The target was the Obg domain of GTPase Obg 1 from Anaplasma marginale.

Target sequence: MSFVDEAKIHVKGGKGGDGCVSFRREKFIEFGGPDGGNGGNGGSVIFIASSAVNTLLYFRYNQHIRAENGKAGSGKGKFGAAGRNRVVEVPVGTQLYDEDGNTLIADLNNIGQQYTVAAGGRGGIGNAQYKSSTNRAPTYFTYGTLGEEHCVLLKLKIV

Starting minibinder sequence: SQDEGLDQTMKNMGEGADEMYEAYKDAGPDVEEAMKVMKEYAENRDKMSRKERRAYIRKHRELVDKMIDIMMKAWEEANQ

Predicted structure:
């Protein structure tokens, strides 16, 4: 079994989906109201400490880890689907450092311990939310936000 | 950014472009042009690459924004 105790990886949460602009089309209504739905949140990259793995070998061949983007909102008030989280198992005793290896970010010492390495972005707001005069915005929707992006150094403690 | 919300907006408005033109044709300038742009997008969207869709949206962004504003204001005025 190959043993790898150090790996440098790039981790990216999914983008939130954009809000949608839409209007109802109703037979006897001259101007249908706004019904654009919100975008879904992007998925997060989550590490979970597991006794089923004992090496960082996976990360030598998988150095770019990304969660799924959220989907855009749509008409009829439909929210976009949230992006799926990317859950990756790591050995118990895995430490996450900044890219330079100088700052400890997280220390996964316990079976089942989870750490969100890169959070997903937030879904945008659709025009259904701007029905009243008190909630105006120039575009009547918002974009989803970008997910977090990090370059991290993984170290497996050898004790 | 991928402009996924504006993709959905233009698709939906383009699918209903004839009805929306009839409702809004007197509500402001450029309504006819805006509806033609969105109708063309909806008709061709599935044959366009992701890059082509993004370029089309960017090219027509100001017109789409104007149309959104026209429609929101017309609805608000009618529902005061």
């Amino acid at each position: 079994m190959s043993f790898v105790d150090e790996a440098k990886i790039h981790v990216k949460g999914g983008k939130g989906g954009d809000g949608c602009v839409s209007f109802r089309r109703e037979k006897f209504i001259e101007f249908g109201g706004p019904d654009g739905g919100n975008g879904g949140n992007g998925g997060s990259v989550i590490f979970i400490a597991s006794s089923a793995v004992n090496t960082l070998l996976y990360f030598r061949y998988n150095q770019h880890i990304r969660a799924e983007n959220g989907k855009a909102g749509s008409g009829k008030g439909k929210f976009g689907a949230a992006g799926r989280n990317r859950v990756v198992e790591v050995p118990v005793g895995t430490q996450l450092y900044d890219e330079d290896g100088n700052t400890l970010i997280a220390d996964l010492n316990n079976i089942g311990q989870q750490y969100t390495v890169a959070a997903g972005g937030r879904g945008g707001i659709g025009n259904a939310q701007y029905k009243s005069s008190t909630n105006r915005a120039p575009t009547y929707f918002t974009y989803g936000t970008l997910g977090e992006e990090h370059c991290v150094l993984l170290k497996l403690k050898i004790v | 950014s991928q402009d996924e919300g504006l993709d959905q907006t233009m698709k939906n408005m383009g699918e209903g472009a004839d009805e929306m033109y009839e409702a809004y044709k007197d509500a402001g300038p450029d309504v006819e042009e805006a509806m033609k742009v969105m109708k063309e997008y909806a008709e061709n969207r599935d044959k366009m690459s992701r890059k082509e869709r993004r370029a089309y949206i960017r090219k027509h962004r100001e017109l789409v924004d104007k149309m959104i504003d026209i429609m929101m204001k017309a609805w608000e005025e009618a529902n005061q």

Nothing was measured at the bench: all structures and effects on binding were computed.

The first candidate changed the binder's glutamate 4 to tryptophan and asparagine 12 to leucine, and predicted affinity was far lower. Glu4 had only grazed target Asp18, and Asn12 target Cys20, Ser22 and Gly75. The mutant could not be placed reliably. Larger, nonpolar side chains may have suited these margins poorly, and the starting design remained the baseline.

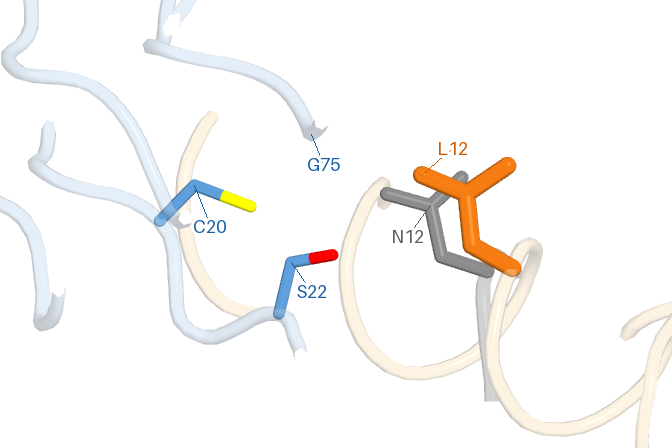
Asparagine 12 to leucine, overlaid on the earlier pose, with the old side chain gray, the new one orange, and target Cys20, Ser22 and Gly75 blue. The close-ups each come from a single predicted structure, whose polar contacts are dashed; the description keeps to bonds found in a majority of the models.

Mutating asparagine 12 to threonine, tyrosine 24 to arginine and isoleucine 68 to valine was predicted to weaken binding greatly. Tyr24 had rested against target Phe31, and Ile68 against target Val21 and Tyr140. No dependable arrangement emerged, perhaps because an aromatic pairing and some aliphatic bulk were removed together.

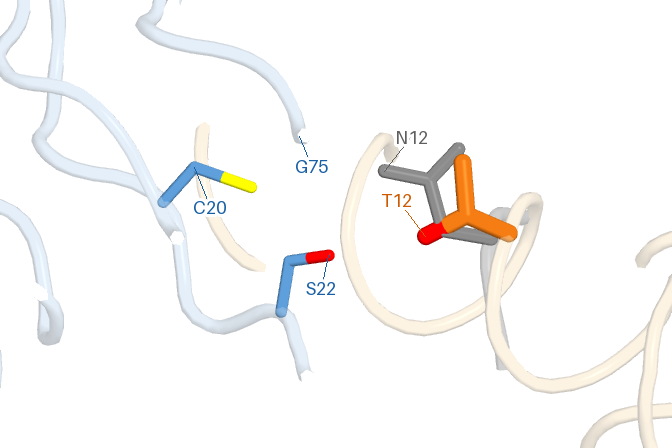
Asparagine 12 to threonine, overlaid on the earlier pose beside target Cys20, Ser22 and Gly75.

Changing glutamate 4 to leucine and methionine 13 to leucine was computed to be favorable. The contacts offered little explanation, since Leu4 still brushed target Asp18 and Leu13 still lay against target Phe23. Removing a negative charge near the aspartate, or presenting a less flexible side chain to the ring, may have helped. This candidate became the baseline.

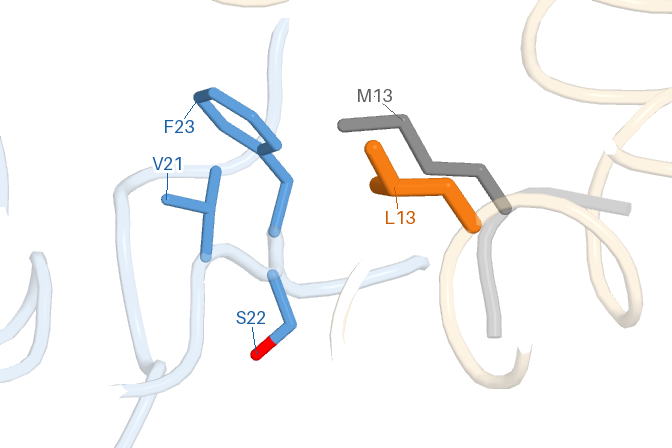
Methionine 13 to leucine, with target Val21, Ser22 and Phe23.

A candidate carrying leucine 4 to asparagine, threonine 9 to valine and asparagine 12 to leucine was expected to be a much weaker binder. Thr9 had both touched target Val21 and hydrogen-bonded to its backbone. Valine has threonine's shape without its hydroxyl, one plausible reason why no convincing complex formed.

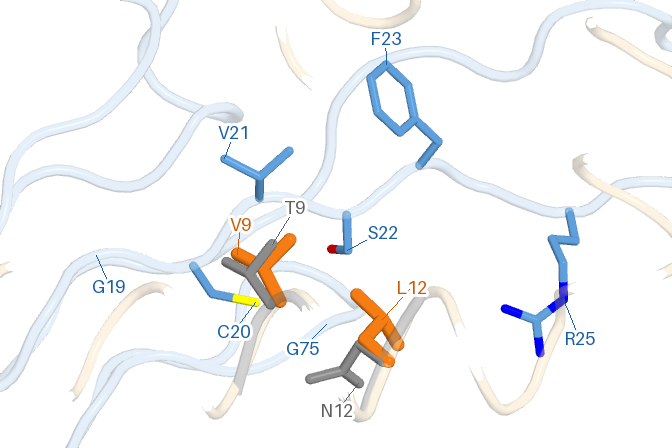
Threonine 9 to valine and asparagine 12 to leucine, overlaid on the earlier pose near target Cys20, Val21 and Ser22.

With threonine 9 to isoleucine and methionine 72 to alanine, the modelled interface deteriorated sharply. Met72 had nestled among target Phe23, Pro34, Asn127, Tyr130 and Tyr140, a largely aromatic site suited to a long, pliable side chain. Placement became uncertain, but alanine probably left that site unfilled, and isoleucine could not supply Thr9's hydrogen bond.

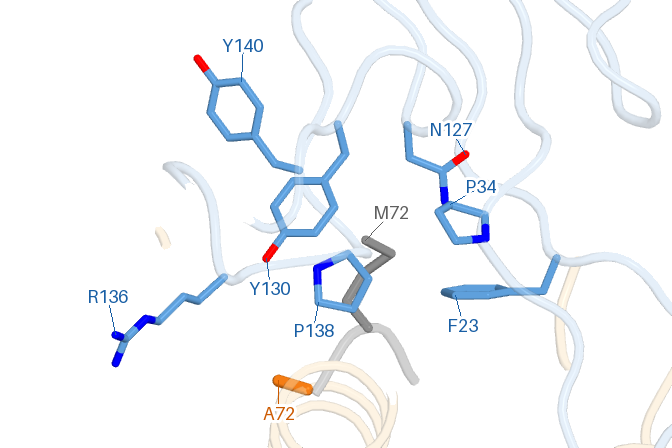
Methionine 72 to alanine, among target Phe23, Pro34, Asn127, Tyr130 and Tyr140.

Predicted affinity was lower after mutation of glycine 16 to serine and glutamate 19 to lysine. Ser16 gained a hydrogen bond to target Arg25, and Lys19 one to the backbone of target Glu26, but Glu19's salt bridge to Arg25 disappeared. The new bonds apparently did not compensate for reversing a charge beside the arginine.

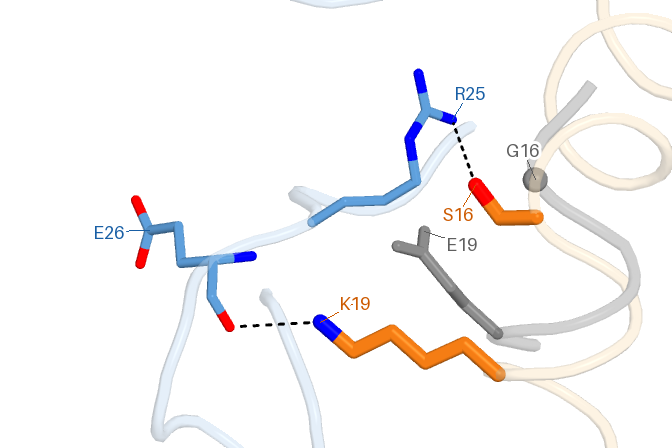
Glycine 16 to serine and glutamate 19 to lysine, with target Arg25 and Glu26.

The combination of leucine 4 to arginine, arginine 61 to histidine and aspartate 69 to glutamate was computed to be unfavorable. Arg4 formed no salt bridge with target Asp18. The shorter His61 lost the hydrogen bond to target Tyr143, while the longer Glu69 touched target Tyr140 without bonding to it, suggesting that side-chain reach mattered.

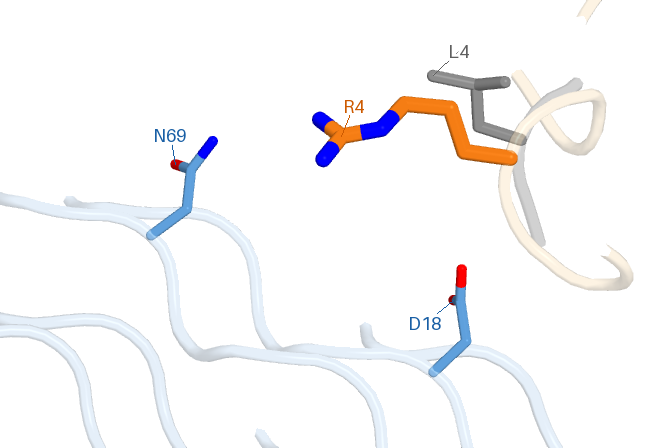
Leucine 4 to arginine, near target Asp18 and Asn69.

Glutamine 8 to valine, glutamate 19 to aspartate and tryptophan 75 to asparagine were together predicted to weaken binding severely. Gln8 had touched target Ala72, Glu19 had paired with target Arg25, and Trp75 had covered target Phe31, Gly33 and Pro34. No reliable binding mode remained, possibly because a small amide could not replace the broad indole ring.

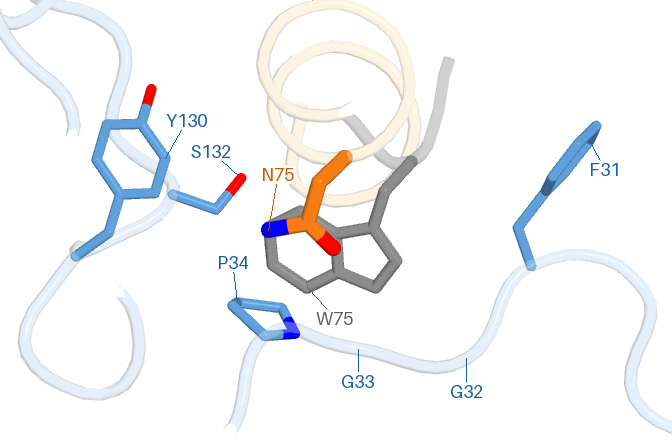
Tryptophan 75 to asparagine, overlaid on the earlier pose by target Phe31, Gly33 and Pro34.

The next candidate combined leucine 13 to lysine, aspartate 69 to alanine and asparagine 79 to glutamate, and its predicted affinity was much lower. Lys13 brought a charge against target Phe23, Ala69 exchanged the hydrogen bond to target Tyr140 for contact with target Pro138, and residue 79 still had no lasting partner. The binder shifted, gaining contacts near its amino terminus while Met20 left target Phe23 and Arg25. The cost of burying a charge may have contributed.

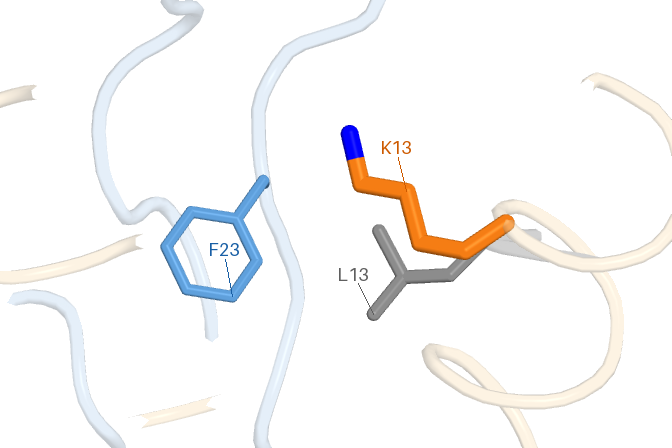
Leucine 13 to lysine at target Phe23, with the old binder overlaid on the new pose.

The modelled interface deteriorated greatly with methionine 71 to valine, alanine 74 to lysine and tryptophan 75 to tyrosine. Met71 had lain against target Phe23, and Ala74 and Trp75 against target Phe31. The candidate found no settled position; shrinking two side chains while enlarging and charging the third probably spoiled a close nonpolar fit.

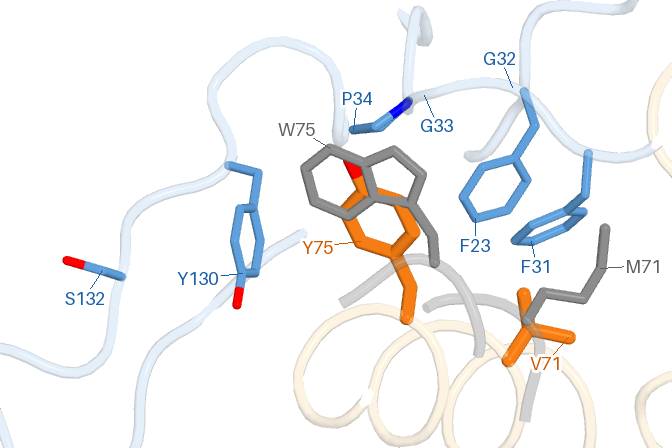
Tryptophan 75 to tyrosine and methionine 71 to valine, with target Phe23, Phe31 and Pro34.

Mutation of glutamate 19 to isoleucine and alanine 74 to aspartate was computed to be highly unfavorable. The resulting geometry was uncertain, but isoleucine could not keep the salt bridge to target Arg25, and aspartate would have pressed a carboxylate against target Phe31, where a methyl group had fitted.

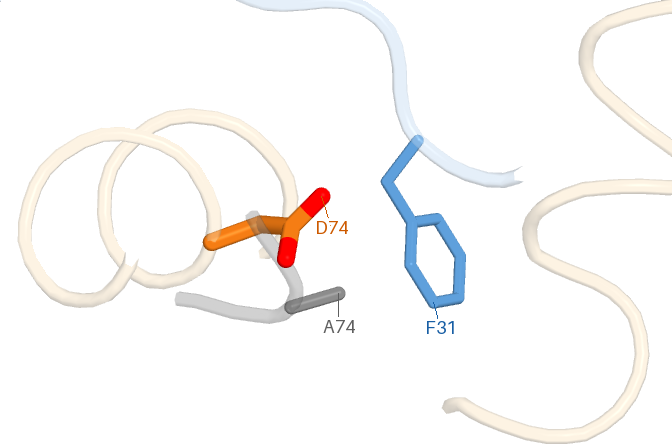
Alanine 74 to aspartate, overlaid on the earlier pose beside target Phe31.

Changing asparagine 12 to histidine and alanine 23 to lysine gave a candidate expected to be a far weaker binder. Asn12 had skimmed target Cys20, Ser22 and Gly75, and Ala23 target Glu30 and Phe31. Such light contacts did not explain the loss of a credible complex, although crowding by the larger replacements was possible.

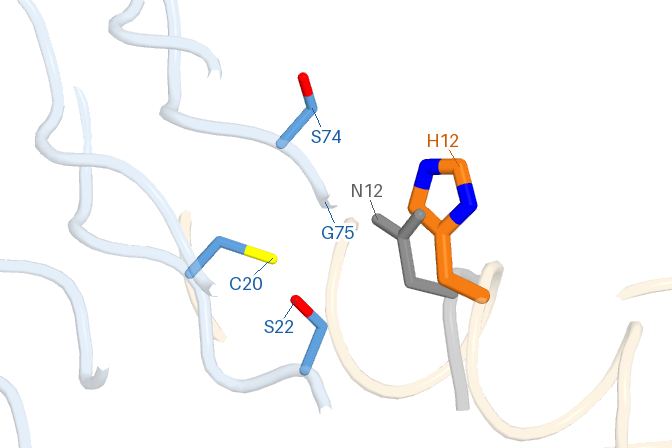
Asparagine 12 to histidine, overlaid on the earlier pose near target Cys20, Ser22, Ser74 and Gly75.

Glutamine 2 to arginine, paired with glycine 5 to serine, was predicted to weaken binding. Arg2 gave up the glutamine's contact with target Tyr143, whereas Ser5 met target Asp18 and Tyr143 more fully than glycine had. The added contact seemingly did not offset the loss in the binder's loop.

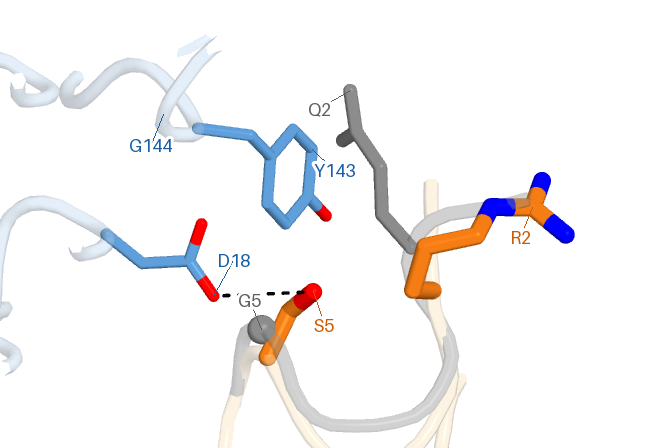
Glycine 5 to serine and glutamine 2 to arginine, with target Asp18 and Tyr143.

After alanine 23 to glutamate, tyrosine 24 to proline and arginine 61 to tryptophan, predicted affinity was far lower. Tyr24 had leaned on target Phe31, and Arg61 had hydrogen-bonded to target Tyr143. No trustworthy structure resulted. Proline may have distorted the binder's first helix, and Glu23 may have repelled target Glu30.

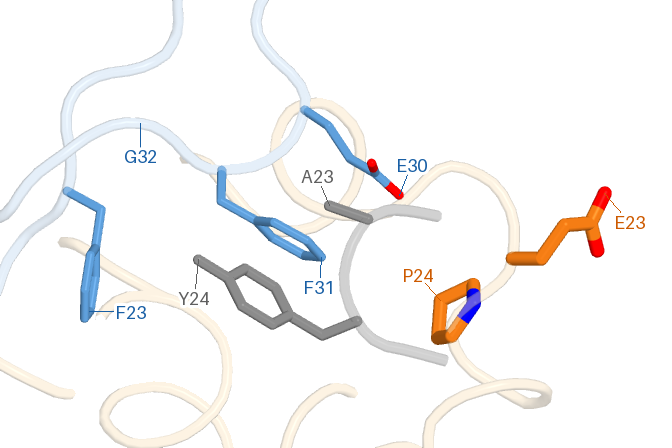
Tyrosine 24 to proline and alanine 23 to glutamate, overlaid on the earlier pose by target Glu30 and Phe31.

Mutating glycine 16 to glutamine and methionine 20 to phenylalanine was predicted to strengthen binding. Gln16 only grazed target Arg25, while Phe20 kept methionine's partners, target Phe23 and Arg25. An aromatic ring can pair with both a phenyl and a guanidinium group, which may explain the gain. Elsewhere, Trp75 added target Gly32 and Lys131, and Met72 lost target Asn127. Both mutations entered the baseline.

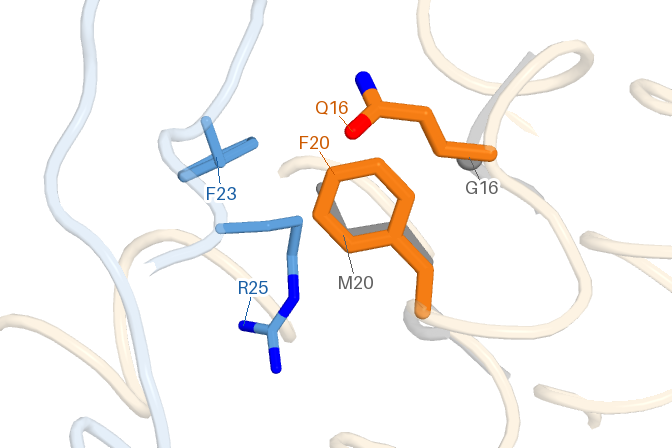
Methionine 20 to phenylalanine and glycine 16 to glutamine, with target Phe23 and Arg25.

With aspartate 30 to tyrosine, glutamate 62 to aspartate and aspartate 65 to glutamine, the modelled interface improved. Residues 30 and 62 made no persistent contact before or after. Asp65 had scarcely reached target Thr139, but the longer, neutral Gln65 lay against it and hydrogen-bonded to its backbone, making it the likeliest contributor, though it was never tested alone. Met72 regained target Asn127, while Asp69 lost target Tyr140 and Trp75 lost target Gly32. All three mutations were retained.

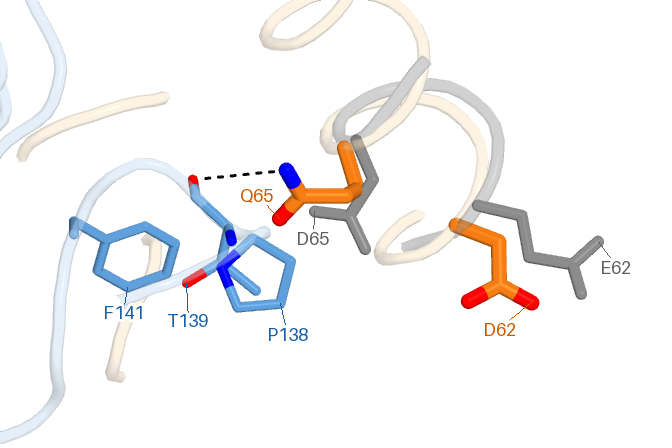
Aspartate 65 to glutamine and glutamate 62 to aspartate, with target Pro138, Thr139 and Phe141.

This candidate was the best overall, with a predicted affinity far higher than the starting design's and a confidently modelled interface. It had acquired Leu4, Leu13, Gln16, Phe20, Tyr30, Asp62 and Gln65.

Final sequence: SQDLGLDQTMKNLGEQADEFYEAYKDAGPYVEEAMKVMKEYAENRDKMSRKERRAYIRKHRDLVQKMIDIMMKAWEEANQ

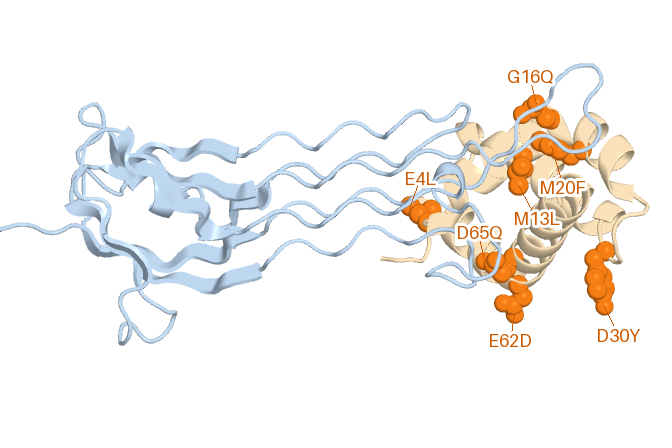
The final complex, with the target pale blue, the binder pale orange and side chains that differ from the start as orange spheres.

The predictions favored a binder that covered the target's aromatic loops with well-fitted nonpolar groups. Its first helix supplied rings at position 20, for target Phe23 and Arg25, and position 24, for target Phe31. Its third helix supplied Ile68 for target Val21 and Tyr140, flexible Met71 and Met72 around target Phe23, and small Ala74 and broad Trp75 at target Phe31. Neutral polar side chains at binder positions 9 and 65 hydrogen-bonded to the target's backbone, while the binder's Gln2, Leu6 and Gln8 added peripheral contacts.

The predictions disfavored candidates that put charges at binder positions 13, 23, 24 or 74, shortened the large nonpolar side chains of the third helix, or replaced Thr9, Asn12 or Glu19. Because every candidate carried several mutations, each of these preferences remained an inference.